The target is a DtxR family iron (metal) dependent repressor from Eubacteriales.

Target sequence: MDNNTITPSLENYLKTIYLLHKADSSVRLIDIAERMSVSKPSANRAVAELSEKGFVEHEKFGPIRLTDQGIATAQKLLAKFDTIKRFLMNVLKLSEALAVSEACVLEHTIQDVTLNQMAALI

Starting binder sequence: SQRRELRRLLTPREKRRIRRLLRRFQREVRRLRRRGQGSPEAIAEAFVRFRDRAVAAVSNPEAAAILLEMLNDQATFGGAQGLNFIPIRRVPQ

Predicted complex (target, then binder):
Amino acid sequence: MDNNTITPSLENYLKTIYLLHKADSSVRLIDIAERMSVSKPSANRAVAELSEKGFVEHEKFGPIRLTDQGIATAQKLLAKFDTIKRFLMNVLKLSEALAVSEACVLEHTIQDVTLNQMAALI
Amino acid sequence: SQRRELRRLLTPREKRRIRRLLRRFQREVRRLRRRGQGSPEAIAEAFVRFRDRAVAAVSNPEAAAILLEMLNDQATFGGAQGLNFIPIRRVPQ
Repeated sequence: MDNNTITPSLENYLKTIYLLHKADSSVRLIDIAERMSVSKPSANRAVAELSEKGFVEHEKFGPIRLTDQGIATAQKLLAKFDTIKRFLMNVLKLSEALAVSEACVLEHTIQDVTLNQMAALI
Repeated sequence: SQRRELRRLLTPREKRRIRRLLRRFQREVRRLRRRGQGSPEAIAEAFVRFRDRAVAAVSNPEAAAILLEMLNDQATFGGAQGLNFIPIRRVPQ
């Protein structure tokens, strides 16, 4: 039931993997480490945990692939980010730079009811 | 992939111009950080200027839309300290 819940840190890794795959179609551990500005061992631990939870598949020394669950979850996270960013920019009239910065934090903690109310006001 | 598709749709002239704009953006970020002025907002403002100029340099609307989406996706990624940017090698050659 809650085995698919992941931490904000893992959410950022999953989002990164999804976006790298979208951009380049092939994602390796070093690509993730570089993008996240972390060590390769740290990225490896995150990928291993995402794999254990069924979000990605990673053959040792091979590319990282998203599962259907991983794709769906990443898409939901990106949609949440987009809604928050658009609300901050279009309703609260904040600069894009500030809206991006705030959305990166809020996307991990905001409750669905709040998100839905934000979406309704855009 | 977006990179492969952009590589196909962009002219060599447009690719060179985008790379030049990217290098300019990277230099600006380094300058801001050296001066202690590299707040997440300041870096994001520099990025927005780069993005807008790069997209404006592209004549093909399909390519422009892909580039805009690809660059905006860069901004959605949250490191603890702000935006992390794709290295120059990930921009279409």

All structures here are predicted, and every outcome is computed from them rather than measured.

Relative to the starting binder, Q2L with E41R is predicted to make the interaction with the target stronger. In the binder's first helix, Leu2 still rests against target Lys22 but gives up the contacts Gln2 made with Ala23. In the third helix, Arg41 lies against target Leu98, as Glu41 did. The charge reversal may suit a target helix that carries Glu96, but no new contact explains the gain. This variant becomes the parent sequence, the design on which further substitutions are made.

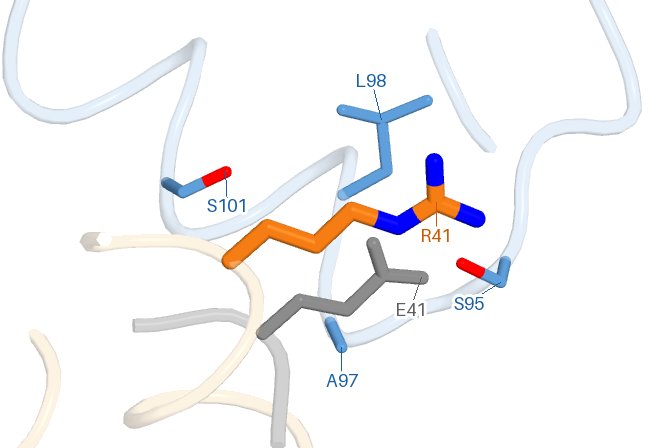
E41R near target Ala97 and Leu98, with the old side chain in gray, the new one in orange and target residues in blue. Each close-up shows one of several predicted models, with close polar atoms joined by dashes; the text follows the consensus of the predictions, so the two can differ.

The variant with S1T, R41H and R89N is expected to perform on a par with the parent sequence. Thr1 trades a hydrogen bond to the backbone of target Ala23 for contact with Ser25, while His41 touches both Ala97 and Leu98. Asn89 loses the arginine's salt bridges to target Asp31 and Glu34, so these are either dispensable or offset by the other changes. The parent sequence stays.

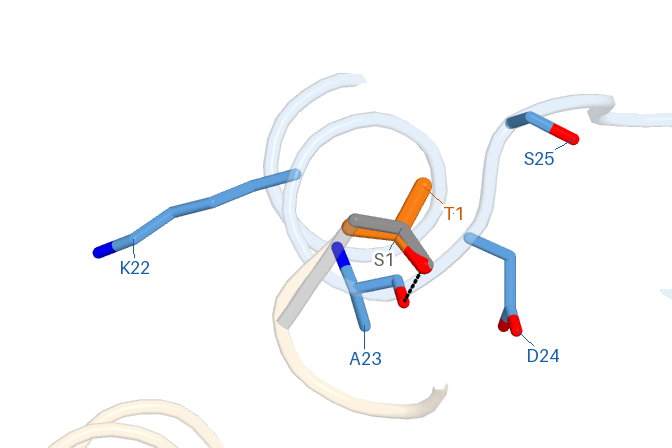
S1T beside target Ala23, Asp24 and Ser25.

Together, R3K, A80V and F85S are expected to weaken the complex. Lys3 preserves the backbone hydrogen bond to target Ala23 and the salt bridge to Asp24. Val80 loses a marginal contact with target Asn12, and Ser85 adds a hydrogen bond to the backbone of Arg35. These small differences do not explain the loss, and the substitutions are dropped.

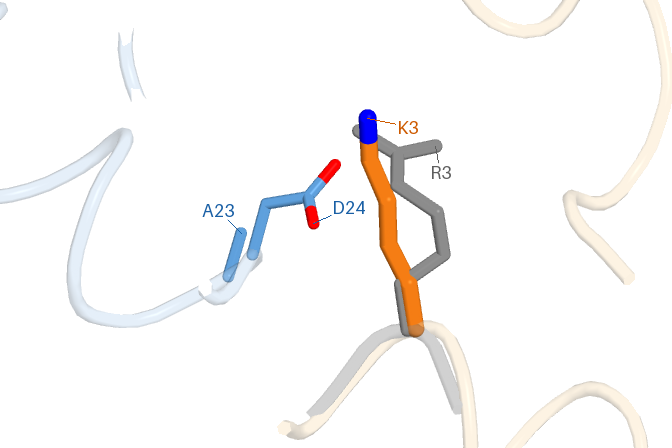
R3K with target Ala23 and Asp24.

After R3M and T76Q, the binder shows a predicted gain in affinity. Met3 keeps the backbone hydrogen bond to target Ala23 and gives up the salt bridge to Asp24, which therefore seems unnecessary. In the fourth helix, Gln76 retains the threonine's backbone hydrogen bond to target Lys15 and its packing against Leu78 and Phe81. The longer side chain may fit there better, though neither substitution can be credited alone. Both enter the parent sequence.

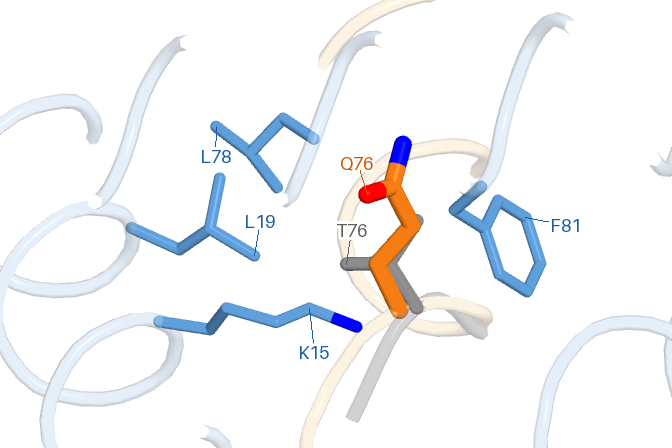
T76Q among target Lys15, Leu19, Leu78 and Phe81.

Applying L2F and F77Q yields a much looser binder in the prediction, and the variant cannot be placed reliably on the target. In the parent sequence, Leu2 contacts target Lys22, and Phe77 sits against Thr16, Leu19 and Arg35. Replacing that aromatic ring with a polar amide plausibly removes a hydrophobic anchor, although Phe2 could also contribute. Neither is kept.

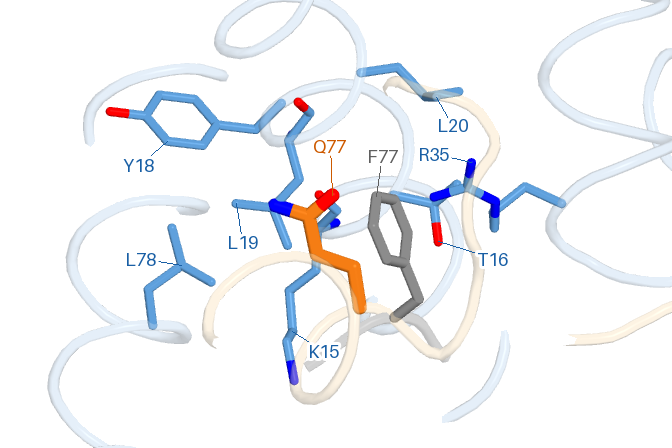
F77Q, with the variant laid onto the parent's pose, near target Thr16, Leu19 and Arg35.

Relative to the parent sequence, R51H with R90V makes the modelled interaction far weaker. Arg51, in the binder's third helix, forms a salt bridge with target Glu96 despite the like charge of nearby Lys85. Arg90, in the terminal loop, pairs with target Asp24 and Asp31. Neither shorter replacement holds a steady contact, and the lost charge pairs probably outweigh a few contacts gained elsewhere. Both arginines stay.

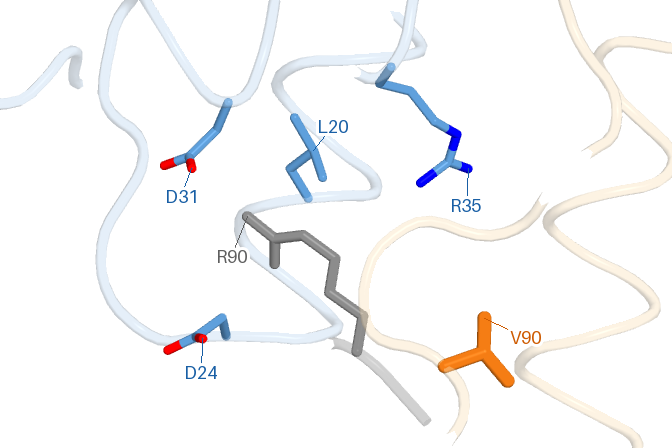
R90V near target Asp24, Asp31 and Arg35.

The form carrying D73E and Q76F is predicted to perform far worse than the parent sequence. Glu73 keeps the salt bridge to target Lys22 but loses the aspartate's packing on Leu19 and Lys22. Phe76 leaves target Leu78 and Phe81 for Asn12, Lys15 and Leu19, and its backbone hydrogen bond disappears. The whole binder shifts and its first three residues lose contacts, suggesting that the larger side chains do not fit the original arrangement. The variant is discarded.

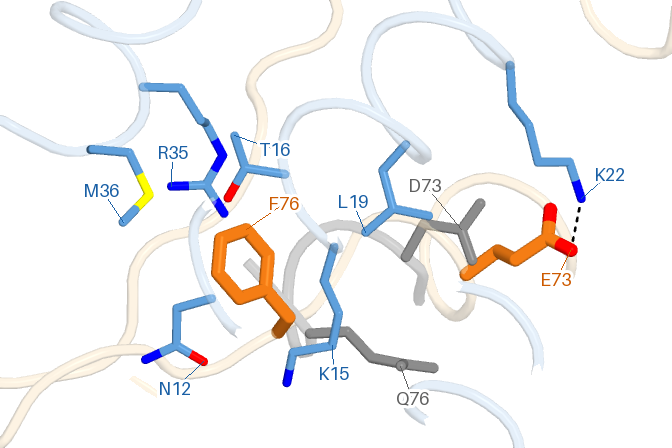
Q76F and D73E near target Asn12, Lys15, Leu19 and Lys22.

V48N and G82W are expected to weaken the complex greatly. Val48 packs against target Glu96, whereas the polar Asn48 only grazes Glu96 and Ala97. Trp82 adds a large ring to the binder's fifth helix yet scarcely reaches target Arg35. Lost nonpolar packing, poorly accommodated bulk or both could be responsible. The parent sequence is unchanged.

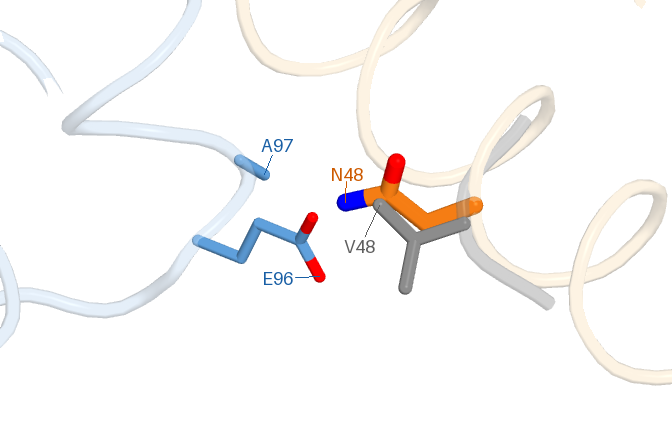
V48N facing target Glu96 and Ala97.

After R41N and G78W, the binder shows a large predicted loss in affinity. Asn41 replaces packing on target Leu98 with a hydrogen bond to its backbone. Trp78 reaches target Val100, but nearby binder Gln76 loses its hydrogen bond to Lys15 and its contact with Leu78. A bulky residue in place of the loop glycine may dislodge the end of the fourth helix. Neither substitution is retained.

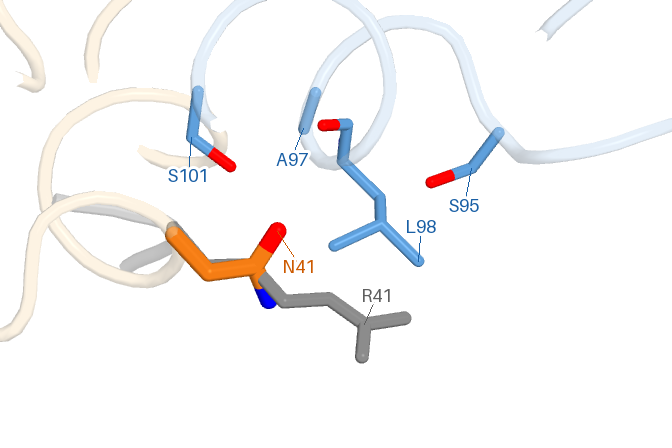
R41N near target Ala97, Leu98 and Ser101.

Combining E69Y, N84I and I86Q yields a binder computed to be much looser. Tyr69 loses the glutamate's salt bridge to target Lys22, and Ile84 cannot make the asparagine's side-chain hydrogen bond to the backbone of Arg35. Gln86 packs more closely on Arg35, but the binder's first three residues lose contacts. Removing polar links in two separate regions is a likely cause, and the variant is set aside.

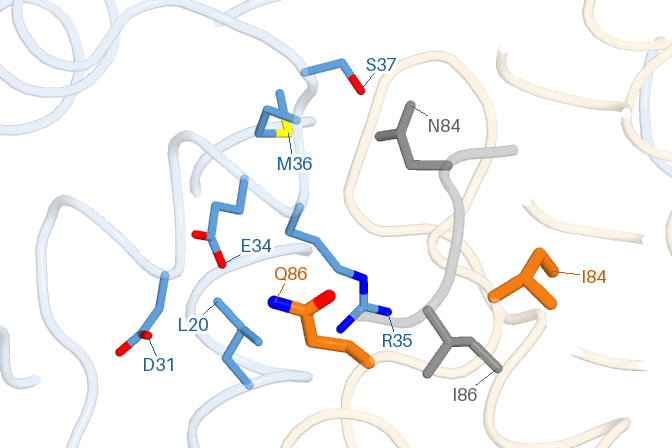
I86Q and N84I near target Glu34, Arg35 and Ser37.

Relative to the parent sequence, R41Q with R51H is predicted to make the interaction far weaker. Gln41 only brushes target Leu98 and Ser101, and His51 again fails to pair with Glu96. Both variants containing R51H fare badly, which points to the value of that salt bridge, though each has a second substitution. The parent sequence stands.

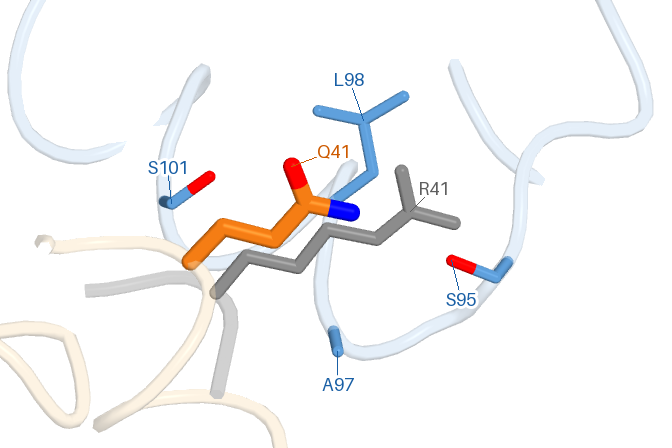
R41Q near target Leu98 and Ser101.

The R41E and F77H form performs far worse than the parent sequence in the model. Glu41 restores the starting residue and still touches target Leu98. His77 forms a hydrogen bond with target Thr16 and contacts Met36, but loses the phenylalanine's packing on Thr16, Leu19 and Arg35. A polar ring seems a poor substitute here, although the charge reversal may share the cost. Both are dropped.

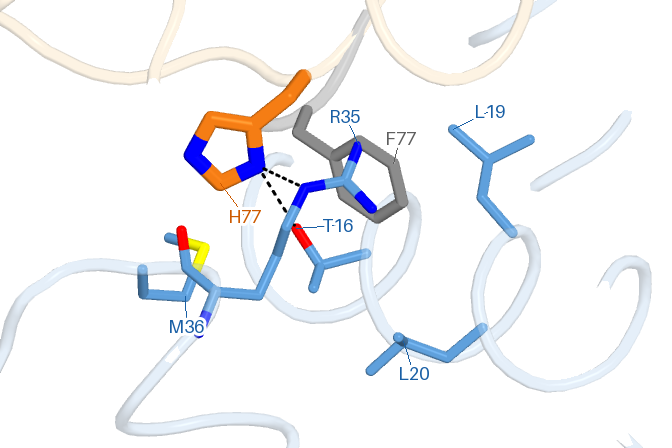
F77H among target Thr16, Leu19, Arg35 and Met36.

L2Q, V48L and I86V together are expected to strengthen the complex. Gln2 recovers its original contacts with target Ala23, and Val86, like the isoleucine, only skims Arg35. Leu48 extends the valine's packing from target Glu96 to Ala97, consistent with a preference for a nonpolar side chain there. Elsewhere, binder Arg41 reaches Ala97 and Gln76 gains a further hydrogen bond to Lys15, while binder Asp73 and Phe77 lose some packing. All three substitutions join the parent sequence, their separate contributions unresolved.

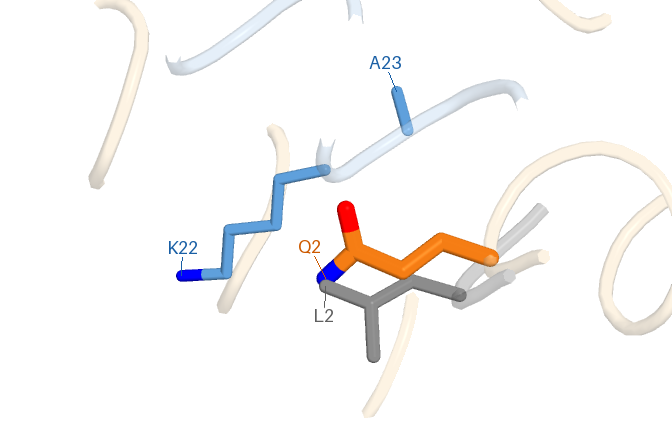
L2Q beside target Lys22 and Ala23.

After E14D, Q74E and A80Q, predicted affinity is about level with that of the parent sequence. Binder positions 14 and 80 make no steady target contact before or after. Glu74 turns a hydrogen bond with target Arg35 into a salt bridge without evident benefit, perhaps because burying a charge costs as much as the pairing returns. The parent sequence is kept.

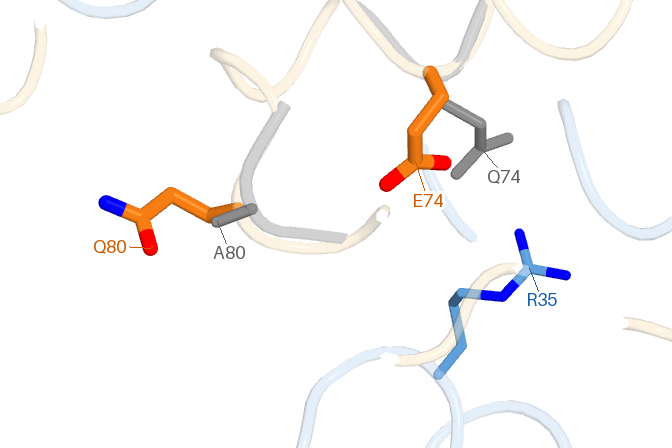
Q74E and A80Q with target Arg35.

Introducing D73E with F77H yields a much looser predicted binder. Glu73 still pairs with target Lys22 but leaves Leu19. His77 again forms a hydrogen bond with target Thr16 while losing contact with Lys15 and Leu19, and the binder's first two residues lose contacts too. Both substitutions uncover Leu19, suggesting that this hydrophobic contact matters. Neither is carried forward.

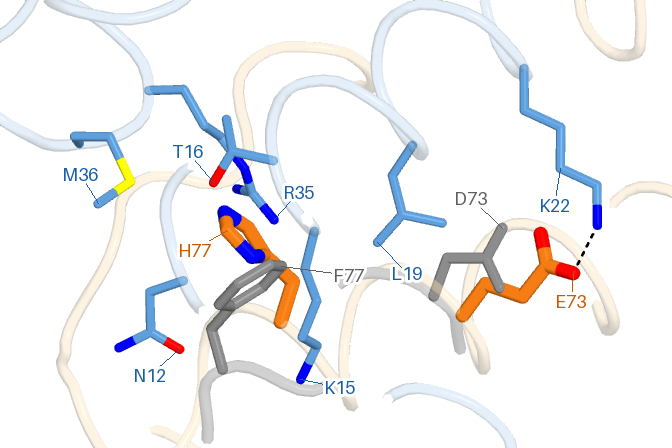
F77H and D73E near target Thr16, Leu19, Lys22 and Met36.

Relative to the parent sequence, D73Q with V86Y makes the computed interaction weaker. Gln73 stays against target Leu19 but, being neutral, loses the salt bridge to Lys22. Tyr86 makes no steady contact, and binder Gln2 and Ala75 lose packing. The missing charge pair is a plausible cause, and the variant is not kept.

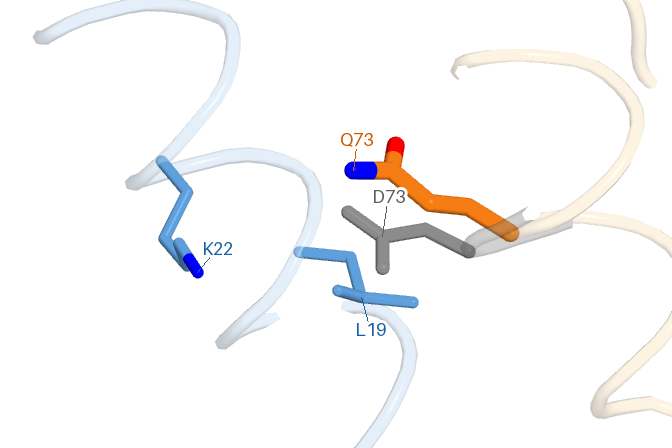
D73Q with target Leu19 and Lys22.

The best design overall carries R3M, E41R, V48L, T76Q and I86V. It is predicted to bind far better than the starting binder, with a confidently modelled interface.

Final sequence: SQMRELRRLLTPREKRRIRRLLRRFQREVRRLRRRGQGSPRAIAEAFLRFRDRAVAAVSNPEAAAILLEMLNDQAQFGGAQGLNFVPIRRVPQ

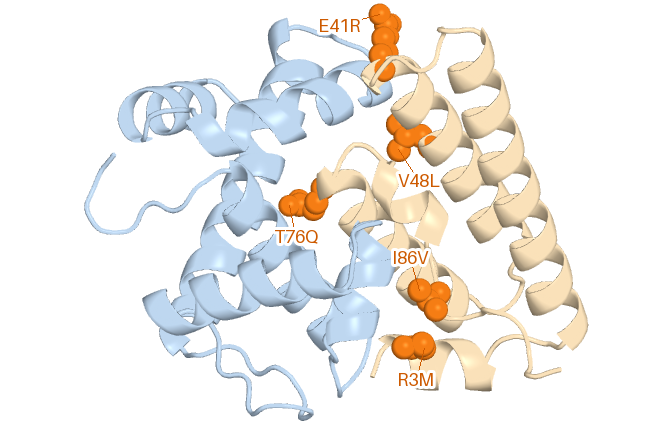
The final complex, with the target in pale blue, the binder in pale orange and side chains that differ from the start as orange spheres.

Since every variant combines substitutions, the preferences at single positions are inferences. The predictions favor a fourth helix seated closely on the target. There, binder Phe77 covers target Thr16 and Leu19, and Gln76 bonds to Lys15 while packing on Leu78 and Phe81. The short, acidic Asp73 both touches Leu19 and pairs with Lys22, which also pairs with binder Glu69.

On the binder's third helix, they favor a nonpolar Leu48 against target Glu96 and Ala97, a long, basic Arg51 for Glu96, and Arg41 against Leu98, where histidine also appears tolerable. At the edges, they favor backbone hydrogen bonds from the binder's first residues to target Ala23, and a polar Asn84 for the backbone of Arg35.

The predictions disfavor polar replacements for binder Phe77, lengthening or neutralizing Asp73, shortening Arg51, and large aromatic side chains at positions 76, 78 and 82. A new hydrogen bond or salt bridge is no assurance of a predicted gain, especially when existing packing is lost to make it.